User: A valine near the start of a helix lies at the heart of this site, on a Nudix hydrolase domain-containing protein from Candidatus Blackburnbacteria. How does this 63-residue minibinder meet it?

Target: MAEQLITAATVYRKKKGAAEWLVFKSGPKEPGEFPKGPVRRGESSVGAILRILREEKGLTVEVKEETGRATFSSSKSGQKTTEKILYYLIESSEENNGLGTDKEPEEKWGQYAQISKILGSERERKMLSQARDLLKELLKVKKA

Starting binder: NIIEIVREEMRKKGFSEEDFQQFVREFGELLREMDQKGFSLRELEELIRIWHRSVLYQRKFLQ

Here is the predicted structure of the unmutated complex.
């Protein structure tokens, strides 16, 4: 069975006493997705997602914890592929709205409920819920 | 310098020289930025811990 490792992030920023979460949209009618990408050879998954966020999205970020893991298997042209997705909880600096090399897809920030509604998969909605709970524990703060 | 701080922190926690070199290979640019803007030892320790967990998982995943 062929396996692929994908790294991803549940990114938050602190905004006026509440956390805002990050997704990217390919268009106004497209669902939101968490930032993600493949892990290169010789690269750790946390190193990869930090590179993607810093270099491609222009964000100033700090990794806080592992949010969770997911597995997705597919079959294409008779070949099975298993994808493992590692999600990291990452804080983005409010002072930095970087000038990354990518101008698309469009960066969208919102509060938990707004972002939960626009995420395109139940897997990612579950991961957002886990990220919110983990952040609450880390900050010892009631729900934002 | 932040690289020597990383070396000492990793040595204290029992990391090999190979682990240290891999960590610096991955995070050299980030470490430079952290050094430039200021950082706490806690932030550095968290990065090392999470990185190590990532590497250990990936070794099990790819085997």

Expert: The binder's I50 and W51, on its third helix, rest against that valine, the target's V46. Its second helix runs alongside, reaching the target's S44, G47 and R54. The structures and effects on binding discussed here are computed, plausible estimates at best, and none is measured.

User: What happens with V55->F and Q58->S together?

Expert: On the third helix, V55 grazes the target's S44, while Q58 lies against L5, S44 and S45 and hydrogen-bonds to E43 and S45. Predicted affinity falls, and the starting design remains the running best. F55 settles against the target's S44, but S58 only brushes its neighbours. The lost hydrogen bonds may be responsible, though this step cannot separate the substitutions.

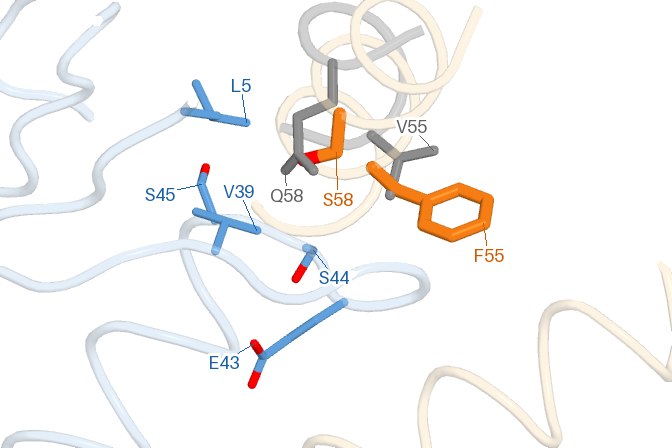
Q58->S and V55->F near the target's L5, V39, E43, S44 and S45, with old side chains gray, new ones orange and target residues blue. Throughout, dashed lines are the polar contacts of just the one model drawn; the discussion ignores those that don't recur across predictions.

User: And E26->V with E33->G?

Expert: Both sit on the second helix: E26 hydrogen-bonds to the target's S44, and E33 forms a salt bridge with its R54. The pair is predicted to impair binding severely and is discarded. No reliable placement of the binder emerges. Valine cannot make those side-chain hydrogen bonds and glycine tends to loosen helices, so either could be responsible.

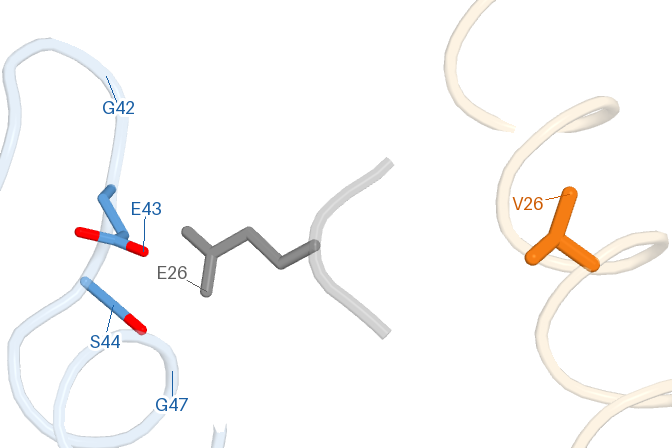
E26->V, laid onto the earlier design's pose, near the target's G42, E43, S44 and G47.

User: What about reversing the charge, E33->R?

Expert: This gives up E33's salt bridge with the target's R54. The modelled interaction gets much stronger, making this the running best. R33 lies against the target's T60 and hydrogen-bonds to the V61 backbone, while the binder's F27 moves from G47 onto V46 and V63. Arginine's reach to the strand edge probably helps seat the second helix on this hydrophobic patch.

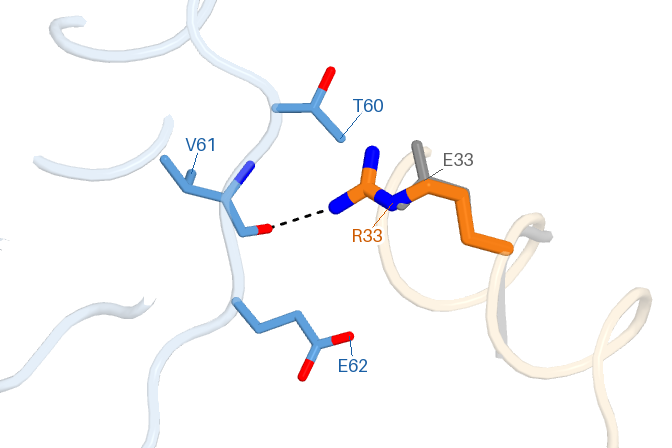
E33->R near the target's T60, V61 and E62, with the old binder laid onto the new pose.

User: What does Q58->S do alone?

Expert: Q58 now touches the target's L5 and hydrogen-bonds to the backbone of E43 and S45. Predicted affinity falls sharply, so glutamine stays. The binder shifts, S58 only skims the target's S45, and the binder's I50 leaves V46. Serine seems too short to anchor this part of the helix.

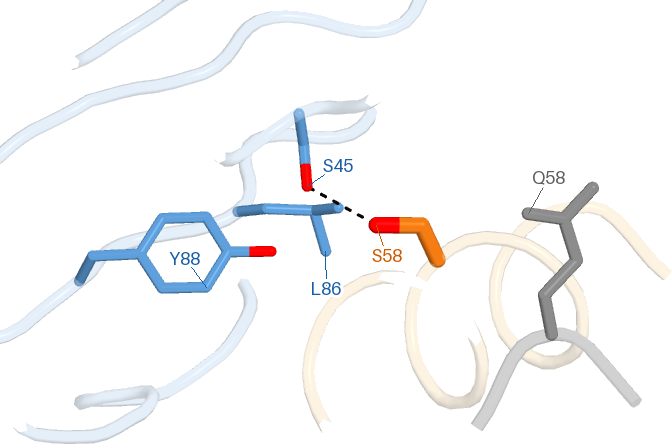
Q58->S near the target's S45, L86 and Y88, with the old binder laid onto the new pose.

User: How does I50->V fare?

Expert: I50 nestles among the target's V46, V63, E65 and Y88. The substitution is predicted to be strongly deleterious and is dropped. V50 keeps the same neighbours, so its contacts alone do not explain the size of the effect. One carbon fewer may leave a looser fit, and the binder's F27 also slips off V46.

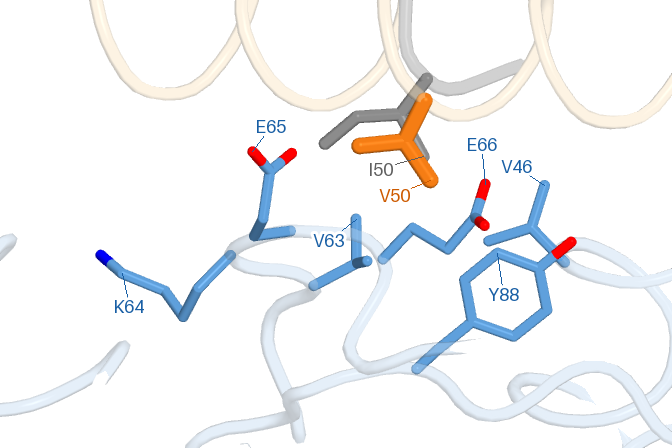
I50->V among the target's V46, V63, K64, E65, E66 and Y88.

User: And F27->L, on the second helix?

Expert: F27 covers the target's V46, L50 and V63. Leucine is predicted to impair binding greatly, and phenylalanine is retained. The variant has no dependable bound arrangement. Leucine is hydrophobic too, so the patch may need the broad face of a ring.

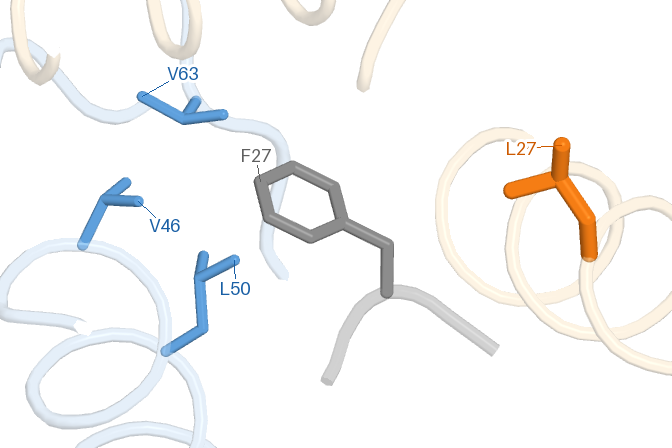
F27->L, laid onto the earlier design's pose, near the target's V46, L50 and V63.

User: What does L47->Y bring?

Expert: L47, on the third helix, only just reaches the target's V63. Predicted affinity rises, and the variant becomes the running best. Y47 rests on the target's V63 and hydrogen-bonds to E62, while the binder's L30 gains contact with L50. Tyrosine probably suits this border, offering a ring to the valine and a hydroxyl to the carboxylate.

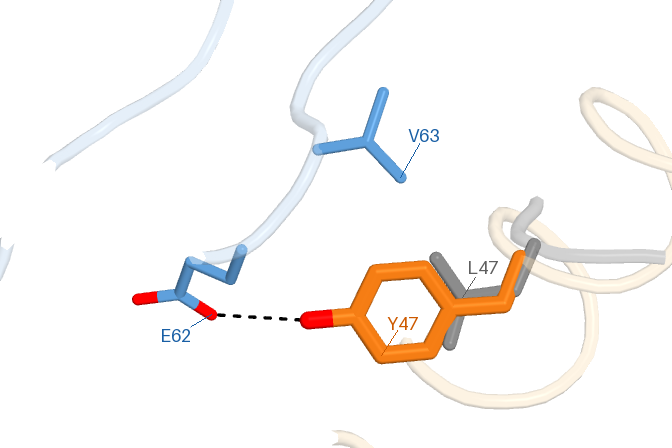
L47->Y beside the target's E62 and V63.

User: How about F27->Y?

Expert: F27 still sits on the target's V46, L50 and V63. The modelled interaction gets much weaker, leaving the running best unchanged. Y27 touches the same residues, but the binder's L30 loses the target's L50. The hydroxyl finds no hydrogen-bond partner on the target, and burying it among hydrophobic groups is probably costly.

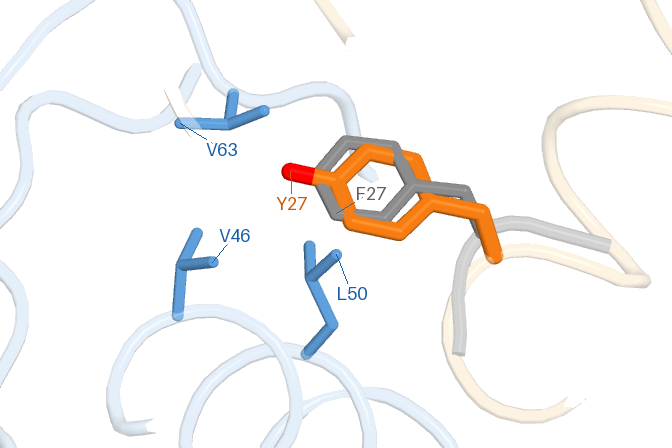
F27->Y against the target's V46, L50 and V63.

User: What comes of E43->R with L62->F?

Expert: These lie at opposite ends of the third helix, and neither has a steady target contact in the running best. Together they are predicted to improve binding, and both are carried forward. R43 forms a salt bridge with the target's E62, despite the like charge of K64 nearby. F62 lies against the target's R41 and makes a backbone hydrogen bond with it. Charge pairing, added surface or both could account for the gain.

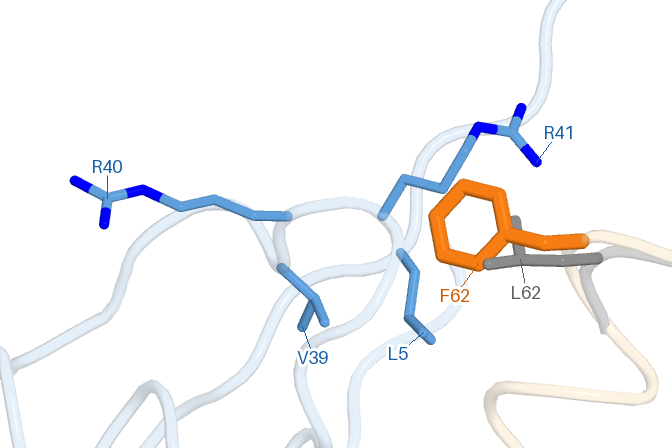
L62->F near the target's L5, V39, R40 and R41.

User: And I50->S combined with F62->L?

Expert: I50 contacts the target's V46, V63, E65 and Y88, and F62 holds its R41. Predicted affinity falls steeply, so neither substitution is kept. The binder cannot be placed with any certainty. A small polar residue in the hydrophobic centre is the likelier cause, since earlier designs dock with L62, but this step does not isolate it.

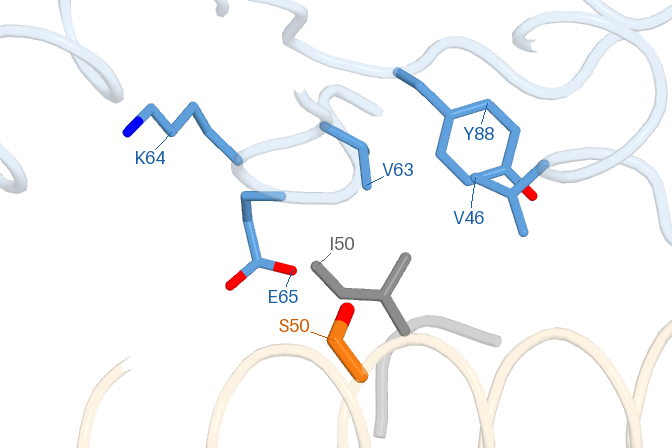
I50->S, laid onto the earlier design's pose, near the target's V46, V63, K64, E65 and Y88.

User: What is the effect of Q58->E?

Expert: Here Q58 leans on the target's L5 and E43. The substitution is predicted to be neutral and is not adopted. E58 touches the target's G42 and E43 and hydrogen-bonds to the G42 backbone. Set beside serine, this suggests that reach matters more here than charge.

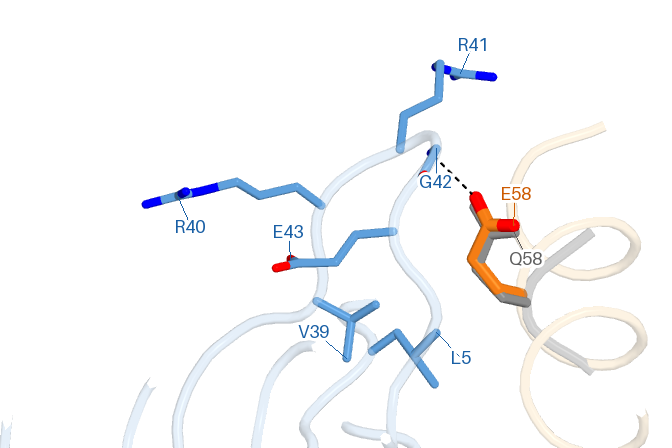
Q58->E near the target's L5, V39, R40, R41, G42 and E43.

User: Does M34->L change anything?

Expert: M34, on the second helix, has no lasting contact with the target. Predicted affinity is about the same, and methionine stays. L34 also remains clear of the target, which probably explains the indifference.

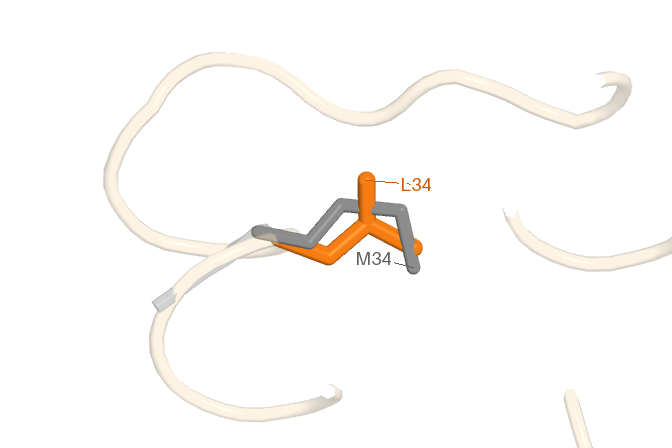
M34->L, with no target residue close enough to be drawn.

User: What about Y47->F together with I50->F?

Expert: Y47 hydrogen-bonds to the target's E62 and touches V63, next to I50 in its hollow among V46, V63, E65 and Y88. The pair is predicted to be highly deleterious and is set aside. F47 keeps only the target's V63, and F50 extends to E66. The binder's F27 and L30 lose V63 and L50, respectively. The missing hydroxyl, crowding by the larger residue or both may be to blame.

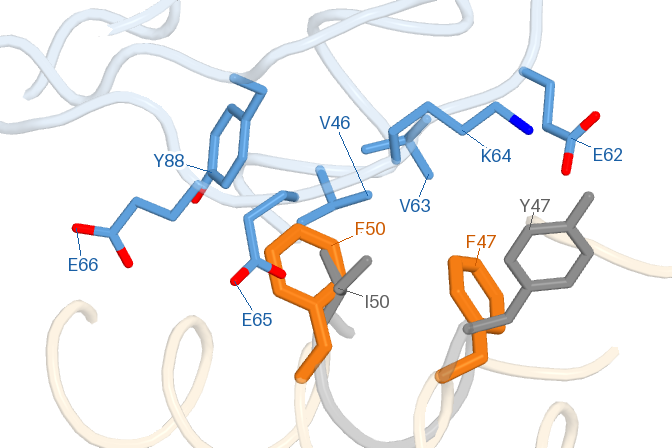
I50->F and Y47->F near the target's V46, E62, V63, K64, E65, E66 and Y88.

User: And Y47->T?

Expert: This removes the tyrosine that spans the target's E62 and V63. The modelled interaction gets weaker, so Y47 remains. T47 makes no steady contact, and the binder's I50 loses the target's V46. Threonine has a hydroxyl, but apparently on too short a side chain to reach E62.

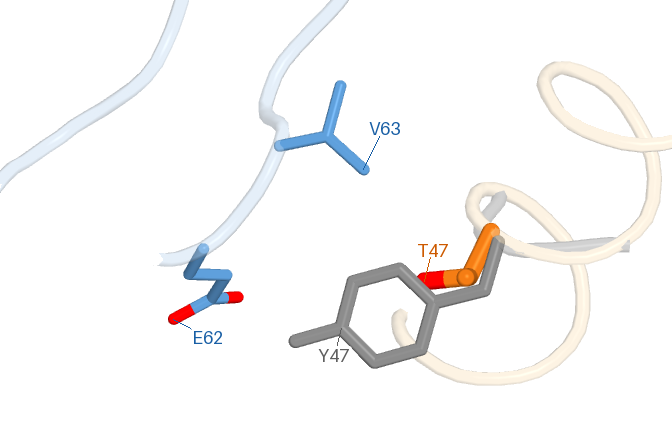
Y47->T near the target's E62 and V63.

User: What does K37->A do?

Expert: K37, on the second helix, has no regular partner on the target. Predicted affinity hardly moves, and the running best keeps lysine. A37 has no partner either, so the position appears to contribute little.

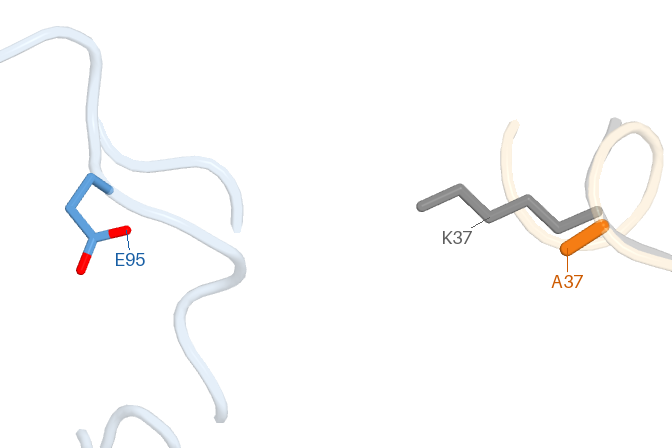
K37->A with the target's E95.

User: How does F27->W compare?

Expert: It replaces the ring covering the target's V46, L50 and V63. Tryptophan is predicted to impair binding, though less severely than leucine or tyrosine, and is not kept. W27 reaches the same residues, but the binder's I50 comes away from V46. The larger ring probably covers the patch while crowding its neighbour.

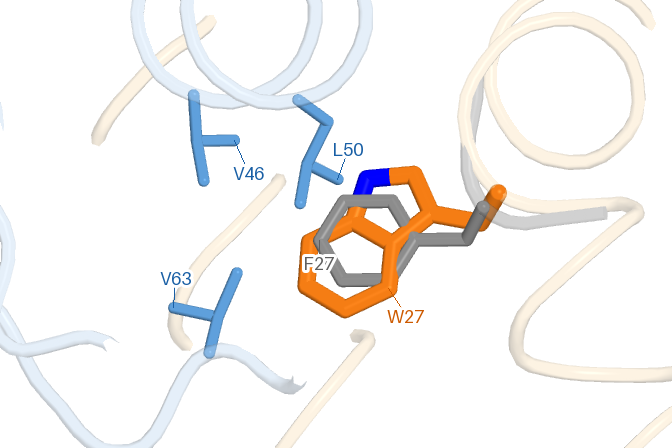
F27->W against the target's V46, L50 and V63.

User: And I50->K?

Expert: I50 fills the space between the target's V46, V63, E65 and Y88. Predicted affinity falls a long way, and isoleucine stays. K50 gives up that packing for a hydrogen bond to the target's K64 backbone, and the binder's R49 loses its salt bridge with E65. Despite the acidic residues nearby, this spot seems to need a close hydrophobic fit.

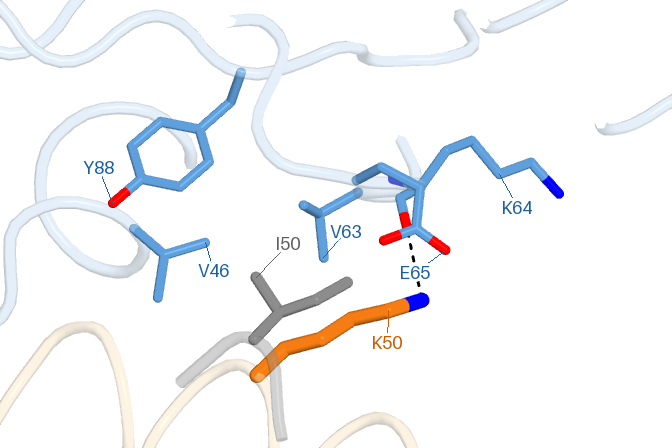
I50->K among the target's V46, V63, K64, E65 and Y88.

User: Which design is best overall?

Expert: The one carrying E33->R, L47->Y, E43->R and L62->F. Its predicted binding is much stronger than that of the starting design, and its interface is modelled with confidence.

Final binder: NIIEIVREEMRKKGFSEEDFQQFVREFGELLRRMDQKGFSLRRLEEYIRIWHRSVLYQRKFFQ

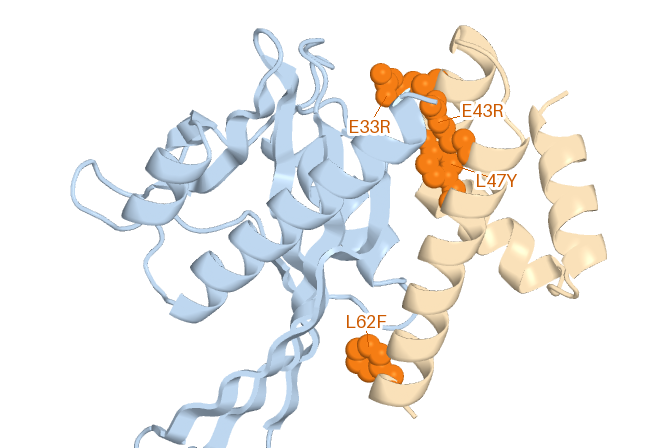
The whole final complex, with the target pale blue, the binder pale orange and side chains that differ from the start as orange spheres.

User: So what does this target want from a binder?

Expert: The predictions favor a closely fitted hydrophobic centre: the binder's F27 over the target's V46, L50 and V63, and its I50 among V46, V63, E65 and Y88.

Around that centre, they favor long side chains with polar tips. These are R33 reaching the target's T60, Y47 spanning E62 and V63, and glutamine or glutamate at binder position 58 beside E43. The binder's R43 and F62, facing E62 and R41, are favored as a pair. Its E26 hydrogen-bonds to S44, its R49 and R53 pair with E65 and E66, and its Y57 and F61 cover the strands around L5, though none of these is varied alone. Binder positions 34 and 37 tolerate the substitutions tried.

The predictions argue against shrinking, enlarging or adding polarity to the binder's F27 and I50, and against short side chains at its positions 47 and 58.